The binder covers a mostly helical face of the TRUD domain of the probable tRNA pseudouridine synthase D from Methanopyrus kandleri. On this face, a tryptophan, a tyrosine, a proline and neighbouring methionines form a largely nonpolar patch, bordered by arginine-bearing loops and a strand that presents a lysine.

The target sequence is: GVPNYYGLQRFGSRRPVTHVVGKYVVLEDWEKAVKTFLTLEYPRESPEALEARRWLKEHWGEFKEALRRFPKFLDYERHILEHLARHPHDYINAFRRLPMWIRRMFVHAYQSYLFNRILSERIARGLPVHRPVEGDVTQDGLPTVPLPGFRTELSDGPQGEIEREVLEEEGVRLEDFEIKSMPELSAGGDRKPALL

The starting design, a helical minibinder of 91 residues, is: SDRIDEAVERFVEELEKRLGLESDAVKEIAEKVRKLLKPMLENSNFDEMDKSFDKLVKIIREVVKENGNNDDQVESVIELLYEAFMEVVGI

Co-folded model of the target and the binder:
Amino acid sequence: GVPNYYGLQRFGSRRPVTHVVGKYVVLEDWEKAVKTFLTLEYPRESPEALEARRWLKEHWGEFKEALRRFPKFLDYERHILEHLARHPHDYINAFRRLPMWIRRMFVHAYQSYLFNRILSERIARGLPVHRPVEGDVTQDGLPTVPLPGFRTELSDGPQGEIEREVLEEEGVRLEDFEIKSMPELSAGGDRKPALL
Amino acid sequence: SDRIDEAVERFVEELEKRLGLESDAVKEIAEKVRKLLKPMLENSNFDEMDKSFDKLVKIIREVVKENGNNDDQVESVIELLYEAFMEVVGI
Repeated sequence: GVPNYYGLQRFGSRRPVTHVVGKYVVLEDWEKAVKTFLTLEYPRESPEALEARRWLKEHWGEFKEALRRFPKFLDYERHILEHLARHPHDYINAFRRLPMWIRRMFVHAYQSYLFNRILSERIARGLPVHRPVEGDVTQDGLPTVPLPGFRTELSDGPQGEIEREVLEEEGVRLEDFEIKSMPELSAGGDRKPALL
Repeated sequence: SDRIDEAVERFVEELEKRLGLESDAVKEIAEKVRKLLKPMLENSNFDEMDKSFDKLVKIIREVVKENGNNDDQVESVIELLYEAFMEVVGI
């Protein structure tokens, strides 16, 4: 058996940054969610995309011009920019221009990122992944790691310490996953085995 | 088209490895995934994308449950579907 990590495809095929957008969605910082999606650079993107993102980062708010600069293959970004060109402060409804399943994937990506962080910390502290320790929440006799959400009950003992510390370091709380300004994205959470 | 085929092949491989689905169920899911992904690539109407995704999720839940799989296995297939769609749309 191997540790049950979520792989790179969960975090984006073009840019592995979907979990960063997801964090701002959970924190209901709609401007940062949109700005991250539109402007966060990843070196392996085409030069045309990188130039457009860099320009917009430096000229934040100039959305009509951004729309002229963003290449057609960045279709999702262009839909957001079309809204912002008409309504330059309406970030929540600009984000709502994306299909719901994509918006949900941003939240899932952040949950998966937290899961991976918690699992890595369990391993780094020398806790076993193939058998439980005191305080573990178990499934079929195996320790589990949370995909944190608003219904999550954290573990006790050493694993619970890890779970709380990771959330604190990230600056998020379980209740933040109840996303009141966009309730369709709220995530109750889950737990998965530490071992695949 | 090559991207769609690659994404579907990875999805099918994961279905077989993780879920033990019978060959006919895997084939049915793969065909439905392929049929719905092509219109999504050709369609810029995001409301239609959501409808197509919801329809595919419903079909997959039915096929996986009819194969005798439990709710956790159904949700695992849905997670794999999300990953396949993200790969195809290039987010």

All structures and binding outcomes described here come from computation, not measurement. Each round edits the baseline, meaning the best design so far, and edits are carried forward only when they improve on it.

Round 1 tries F46->W/F85->L, which appears to disfavor predicted binding strongly. The binder's F46, in helix 3, rests against target Y76, H79, L98 and P99. The larger tryptophan trades L98 for D75, while binder I91 loses target F37. In helix 4, L85 still meets target W101, as F85 did. Either change in shape could spoil the fit, and neither is kept.

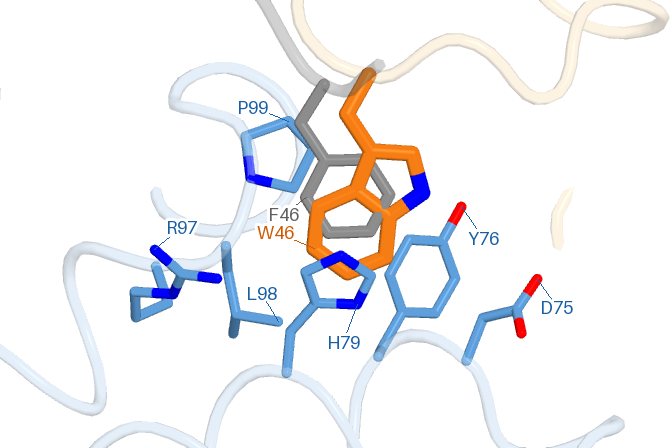
F46->W is shown near target D75, Y76, H79, L98 and P99, with the old side chain gray, the new one orange and target residues blue. Dashes in these pictures mark polar contacts in a single prediction; a bond that most other predictions lack is treated as absent in the text.

In round 2, L36->F keeps predicted binding about steady. Neither side chain at this helix 2 position makes lasting contact with the target, which probably explains the indifference. The baseline retains leucine.

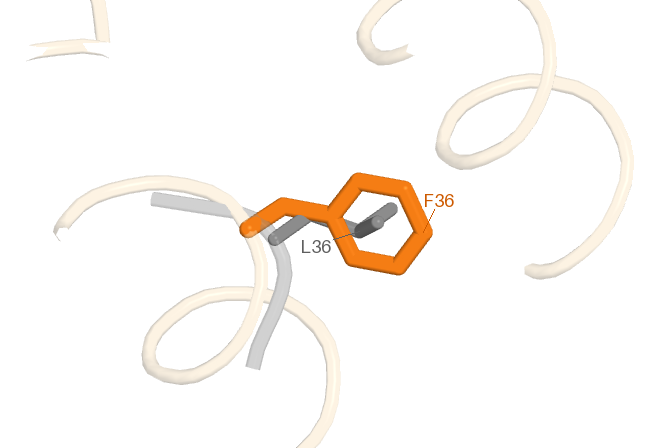
L36->F is shown, with no target residue close enough to draw.

In round 3, the F46->I variant is predicted to bind less tightly than the baseline. Isoleucine keeps target P99 but gives up Y76, H79 and L98, suggesting that a short, branched side chain cannot span the surface a flat ring covers. Binder R3 also comes near the like-charged target R14. The edit is dropped.

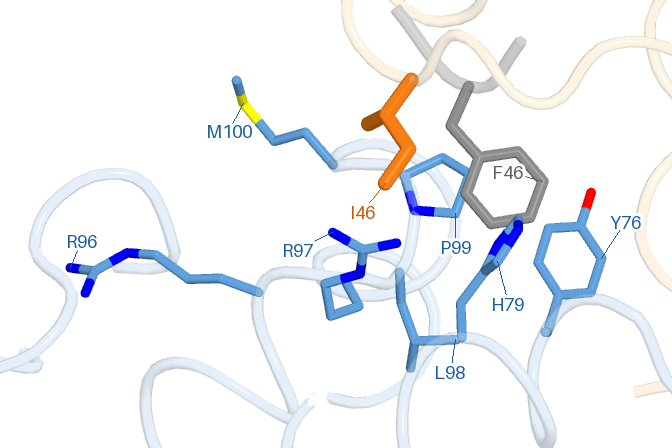
F46->I is shown with target Y76, H79, L98 and P99.

Round 4 tries F46->L, and as far as predicted binding goes, it is highly detrimental. The variant cannot be placed reliably on the target, so its contacts are unknown. Since leucine is also nonpolar, hydrophobicity alone seems insufficient here, and F46 stays.

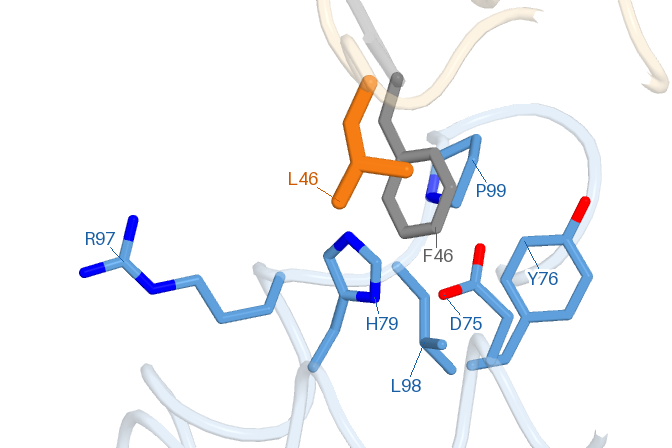
F46->L is shown with target D75, Y76, H79, L98 and P99.

Taken together, the edits of round 5, F53->V/Y82->I, appear to disfavor modelled binding heavily. In the baseline, F53 of helix 3 and Y82 of helix 4 both lie against target W101, and Y82 also reaches target M105 and H108. The variant has no dependable binding mode. Smaller, branched side chains may leave the tryptophan poorly covered, though neither edit can be singled out. Both are discarded.

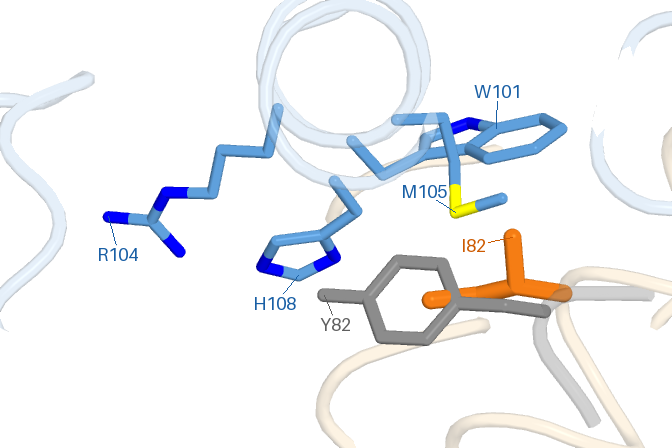
Y82->I is overlaid on the baseline pose beside target W101, R104, M105 and H108.

In round 6, E87->H/V89->K lowers predicted binding sharply. Both positions lie in helix 4, where E87 only grazes target S13 and V89 nestles against target Y76 and W101. No convincing complex emerges for the variant. Burying a lysine's charge among aromatic rings is a plausible cost, but losing the glutamate may also matter. The baseline stands.

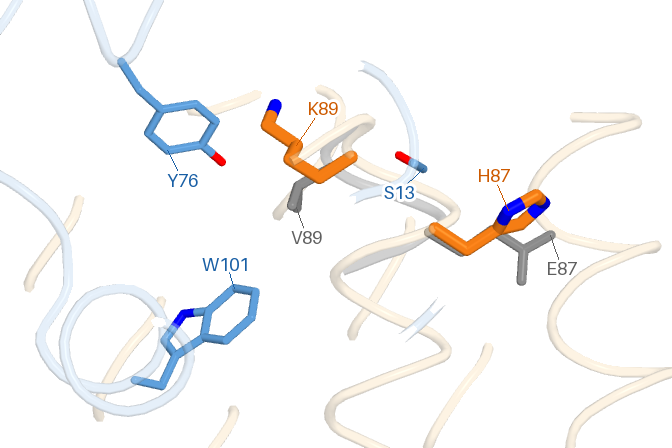
E87->H/V89->K is overlaid on the baseline pose beside target S13, Y76 and W101.

In round 7, the F46->K/Y82->M variant is expected to bind far less tightly than the baseline. Flexible chains replace the binder's rings at the target's Y76 and P99 patch and beside its W101 and M105. The variant's placement is uncertain, so lost aromatic packing is only a likely explanation. Neither edit is kept.

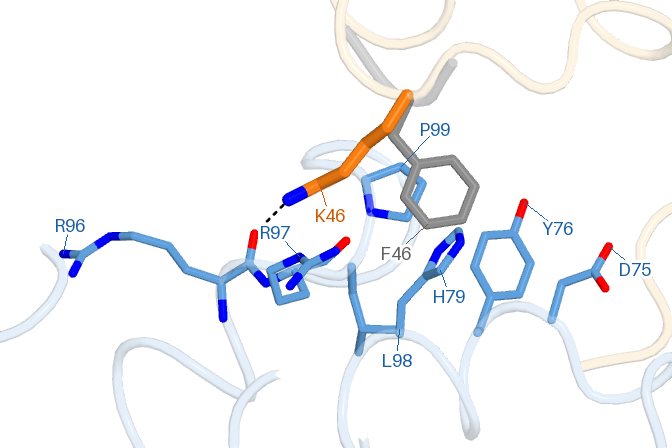
F46->K is shown with target Y76, H79, L98 and P99.

Round 8 tries M40->W, which is very detrimental to predicted binding. The binder's M40 leans on target W101 from helix 2, whereas the variant finds no well-defined position. A bulky, rigid indole may not fit where methionine can bend, and M40 remains.

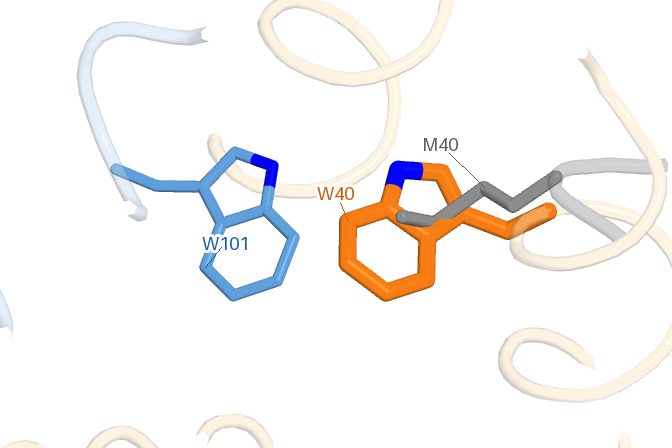
M40->W is shown beside target W101.

Taken on its own in round 9, F46->K appears to disfavor computed binding strongly. Again no trustworthy complex results, so this edit suffices for a large loss even with the binder's Y82 intact. A charged chain is presumably a poor substitute for a ring against target Y76 and P99. It is dropped.

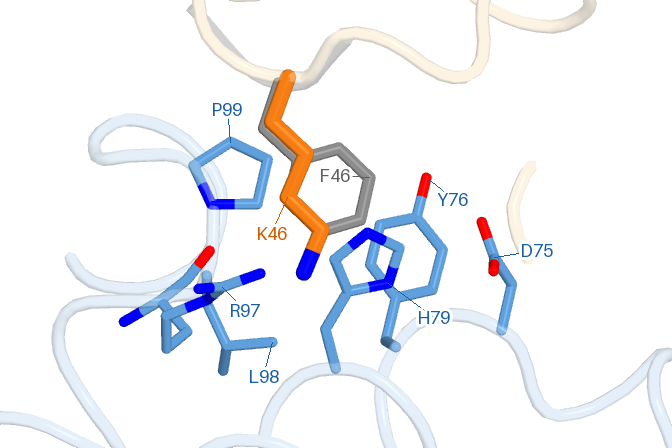
F46->K is overlaid on the baseline pose beside target D75, Y76, H79, L98 and P99.

In round 10, F53->Y/I91->H lowers predicted binding. Binder Y53 still meets target W101. At the binder's tail, however, I91 sits among target F37, Y76, I102 and F106, while histidine merely brushes target R14, R15, L74 and E77. The binder shifts: its L37, S44 and M86 gain contacts with target W101, D75 and F11, respectively, but its F46 loses target L98 and its V89 loses target W101. Withdrawing a nonpolar anchor may be the cost, although the new hydroxyl at position 53 cannot be excluded. Both edits are set aside.

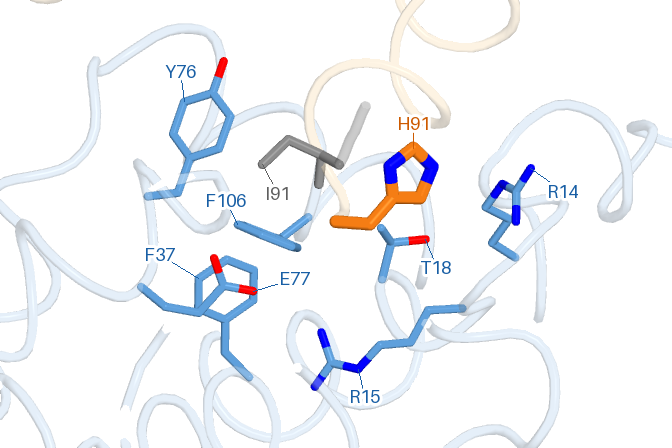
I91->H is shown with target R14, R15, F37, Y76, E77 and F106.

In round 11, the E87->R variant is predicted to bind less tightly than the baseline. Where glutamate hardly reaches target S13, arginine lies against target Q9 and hydrogen bonds to it, while binder F46 loses target L98. A new hydrogen bond thus need not bring a net gain. Positive charge may be unwelcome near the target's R10, R14 and R15, and E87 stays.

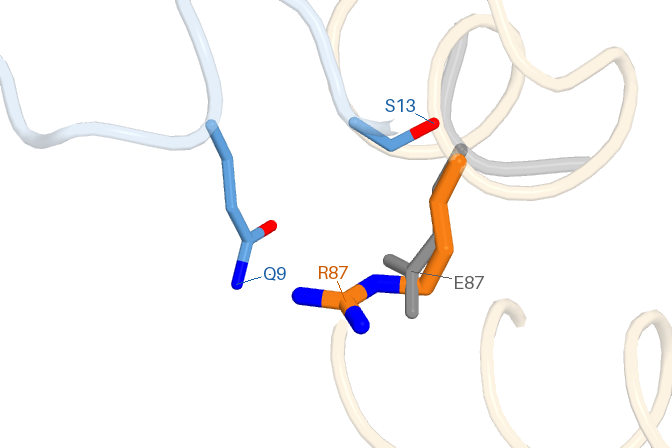
E87->R is shown with target Q9 and S13.

Round 12 tries F46->L/D50->E, and for predicted binding the pair is severely detrimental. The binder's D50, in helix 3, touches target P99 and M100 and hydrogen bonds to the backbone of M100 and W101. The longer glutamate could upset that geometry, but there is no reliable complex to inspect. F46->L alone already causes a large loss, so the effect of D50->E is unknown. Neither is kept.

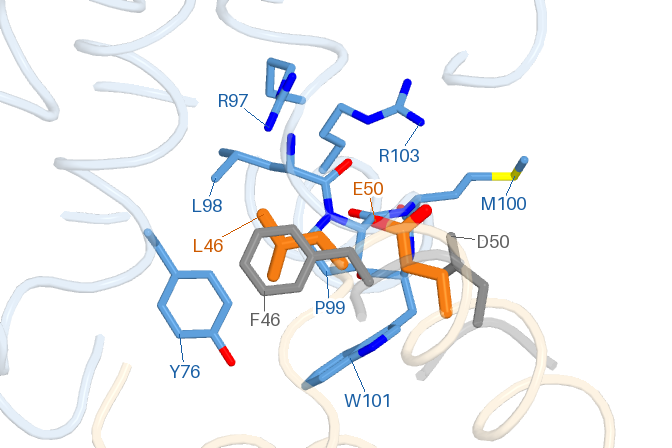
F46->L/D50->E is overlaid on the baseline pose beside target Y76, L98, P99, M100 and W101.

Taken on its own in round 13, E79->V appears to disfavor predicted binding greatly. From helix 4, E79 forms a salt bridge with target K192, which valine cannot do. The variant has no clear docking position, suggesting that this charge pair helps to locate the helix. The glutamate is retained.

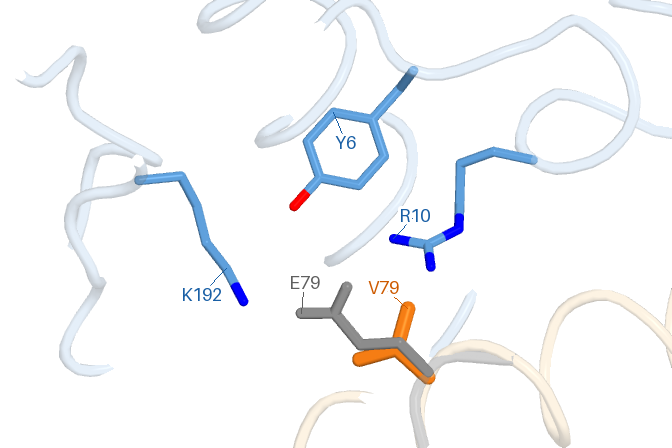
E79->V is overlaid on the baseline pose beside target Y6, R10 and K192.

In round 14, M49->Q/D72->S raises predicted binding. In helix 3, M49 only skims target Y76, P99 and W101, whereas glutamine lies against Y76 and hydrogen bonds to both Y76 and W101. Its amide suits rings that carry polar groups on their edges. Position 72, in helix 4, has no persistent target contact before or after. Elsewhere, binder R18 gains target N4 and L196, binder L41 gains target W101, and binder F46 loses target L98. The glutamine is the likelier cause, but it is not tested alone. Both edits enter the baseline.

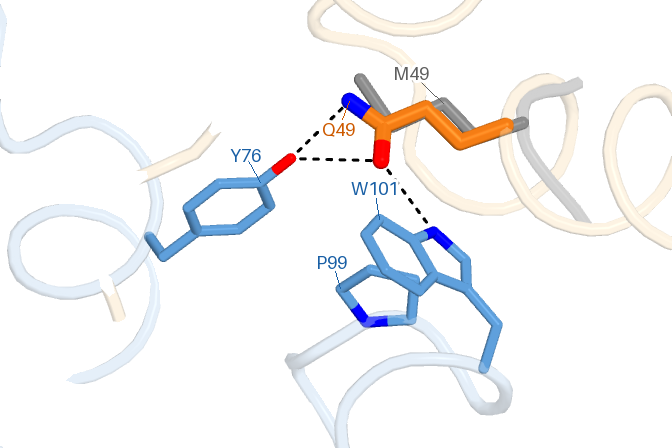
M49->Q is shown with target Y76, P99 and W101.

In round 15, the K58->S/Y82->F variant is expected to bind about as tightly as the new baseline. Position 58, in helix 3, makes no steady contact either way. Binder F82 keeps target M105 but loses W101, and binder S76 loses a hydrogen bond to target K192. The tyrosine's hydroxyl seems dispensable, but without a gain neither edit is adopted.

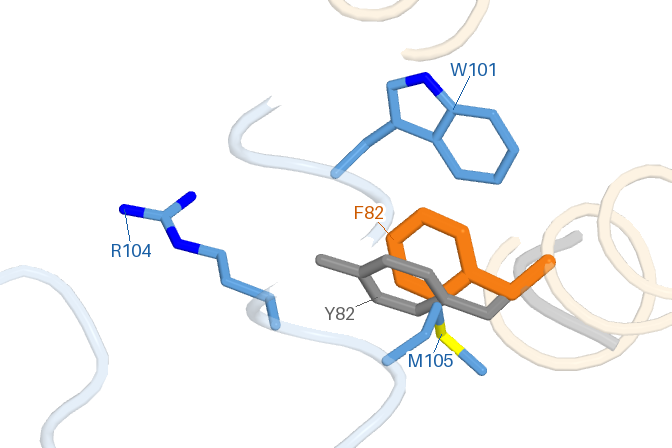
Y82->F is shown with target W101, R104 and M105.

Round 16 tries R10->F/R18->M in the binder's helix 1, and as far as predicted binding goes, the pair is roughly neutral. Position 10, previously without a stable partner, now meets target Q9 and F11. Methionine gives up R18's hydrogen bond to target N4 and its contact with L196, and binder E79 loses a hydrogen bond to target H108. Gains and losses may cancel, and both arginines stay.

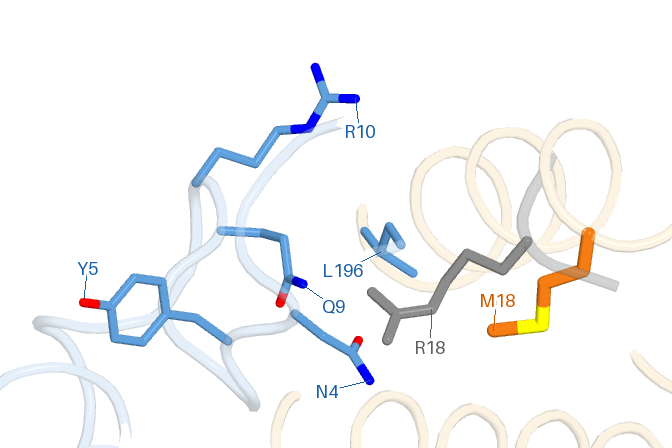
R18->M is shown with target N4, Y5, Q9, R10 and L196.

Taken on its own in round 17, V89->L appears to favor predicted binding. In the current baseline, this helix 4 valine touches target W101, while the longer leucine meets target Y76 instead. Binder Y82 regains target H108, binder I91 exchanges target Y76 and I102 for M105, and binder E79 loses its hydrogen bond to target H108. The helix may settle more snugly, though the contacts alone do not establish why. The edit is carried forward.

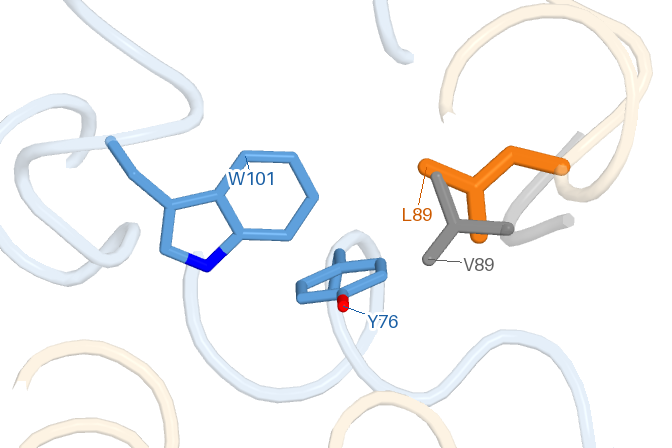
V89->L is shown with target Y76 and W101.

The best design overall carries M49->Q/D72->S/V89->L. It has a confidently modelled interface and is predicted to bind far better than the start.

Its sequence is: SDRIDEAVERFVEELEKRLGLESDAVKEIAEKVRKLLKPMLENSNFDEQDKSFDKLVKIIREVVKENGNNDSQVESVIELLYEAFMEVLGI

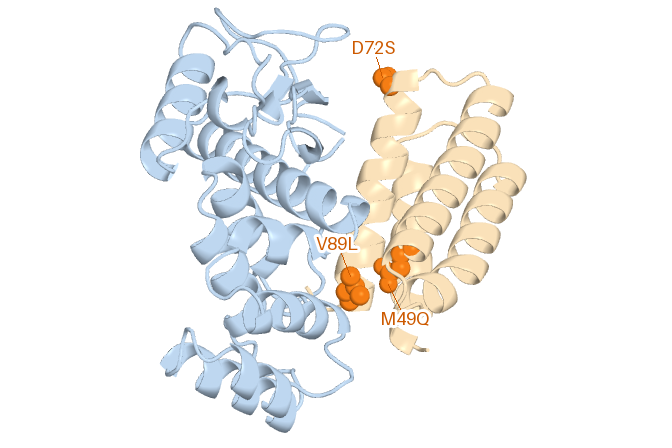
The whole final complex shows the target in pale blue and the binder in pale orange, with side chains that differ from the start as orange spheres.

For this target, the predictions favor a binder that surrounds target W101 with nonpolar side chains, here M40, L41, F53 and F85, and presents phenylalanine at position 46 to target Y76, H79 and P99. Along helix 4 and the tail, the favored design covers target M105 with an aromatic ring at position 82, M86 and I91, and reaches target Y76 with leucine at 89. Its polar groups have specific partners: binder Q49 with target Y76 and W101, binder D50 with the target backbone at M100 and W101, and binder E79 with target K192. The predictions argue against aliphatic or positively charged replacements at binder position 46, tryptophan at 40, arginine at 87 and loss of the acid at 79. Less certainly, since the evidence comes from paired edits, they discourage shrinking the rings around target W101 or placing charged or polar side chains at binder positions 89 and 91.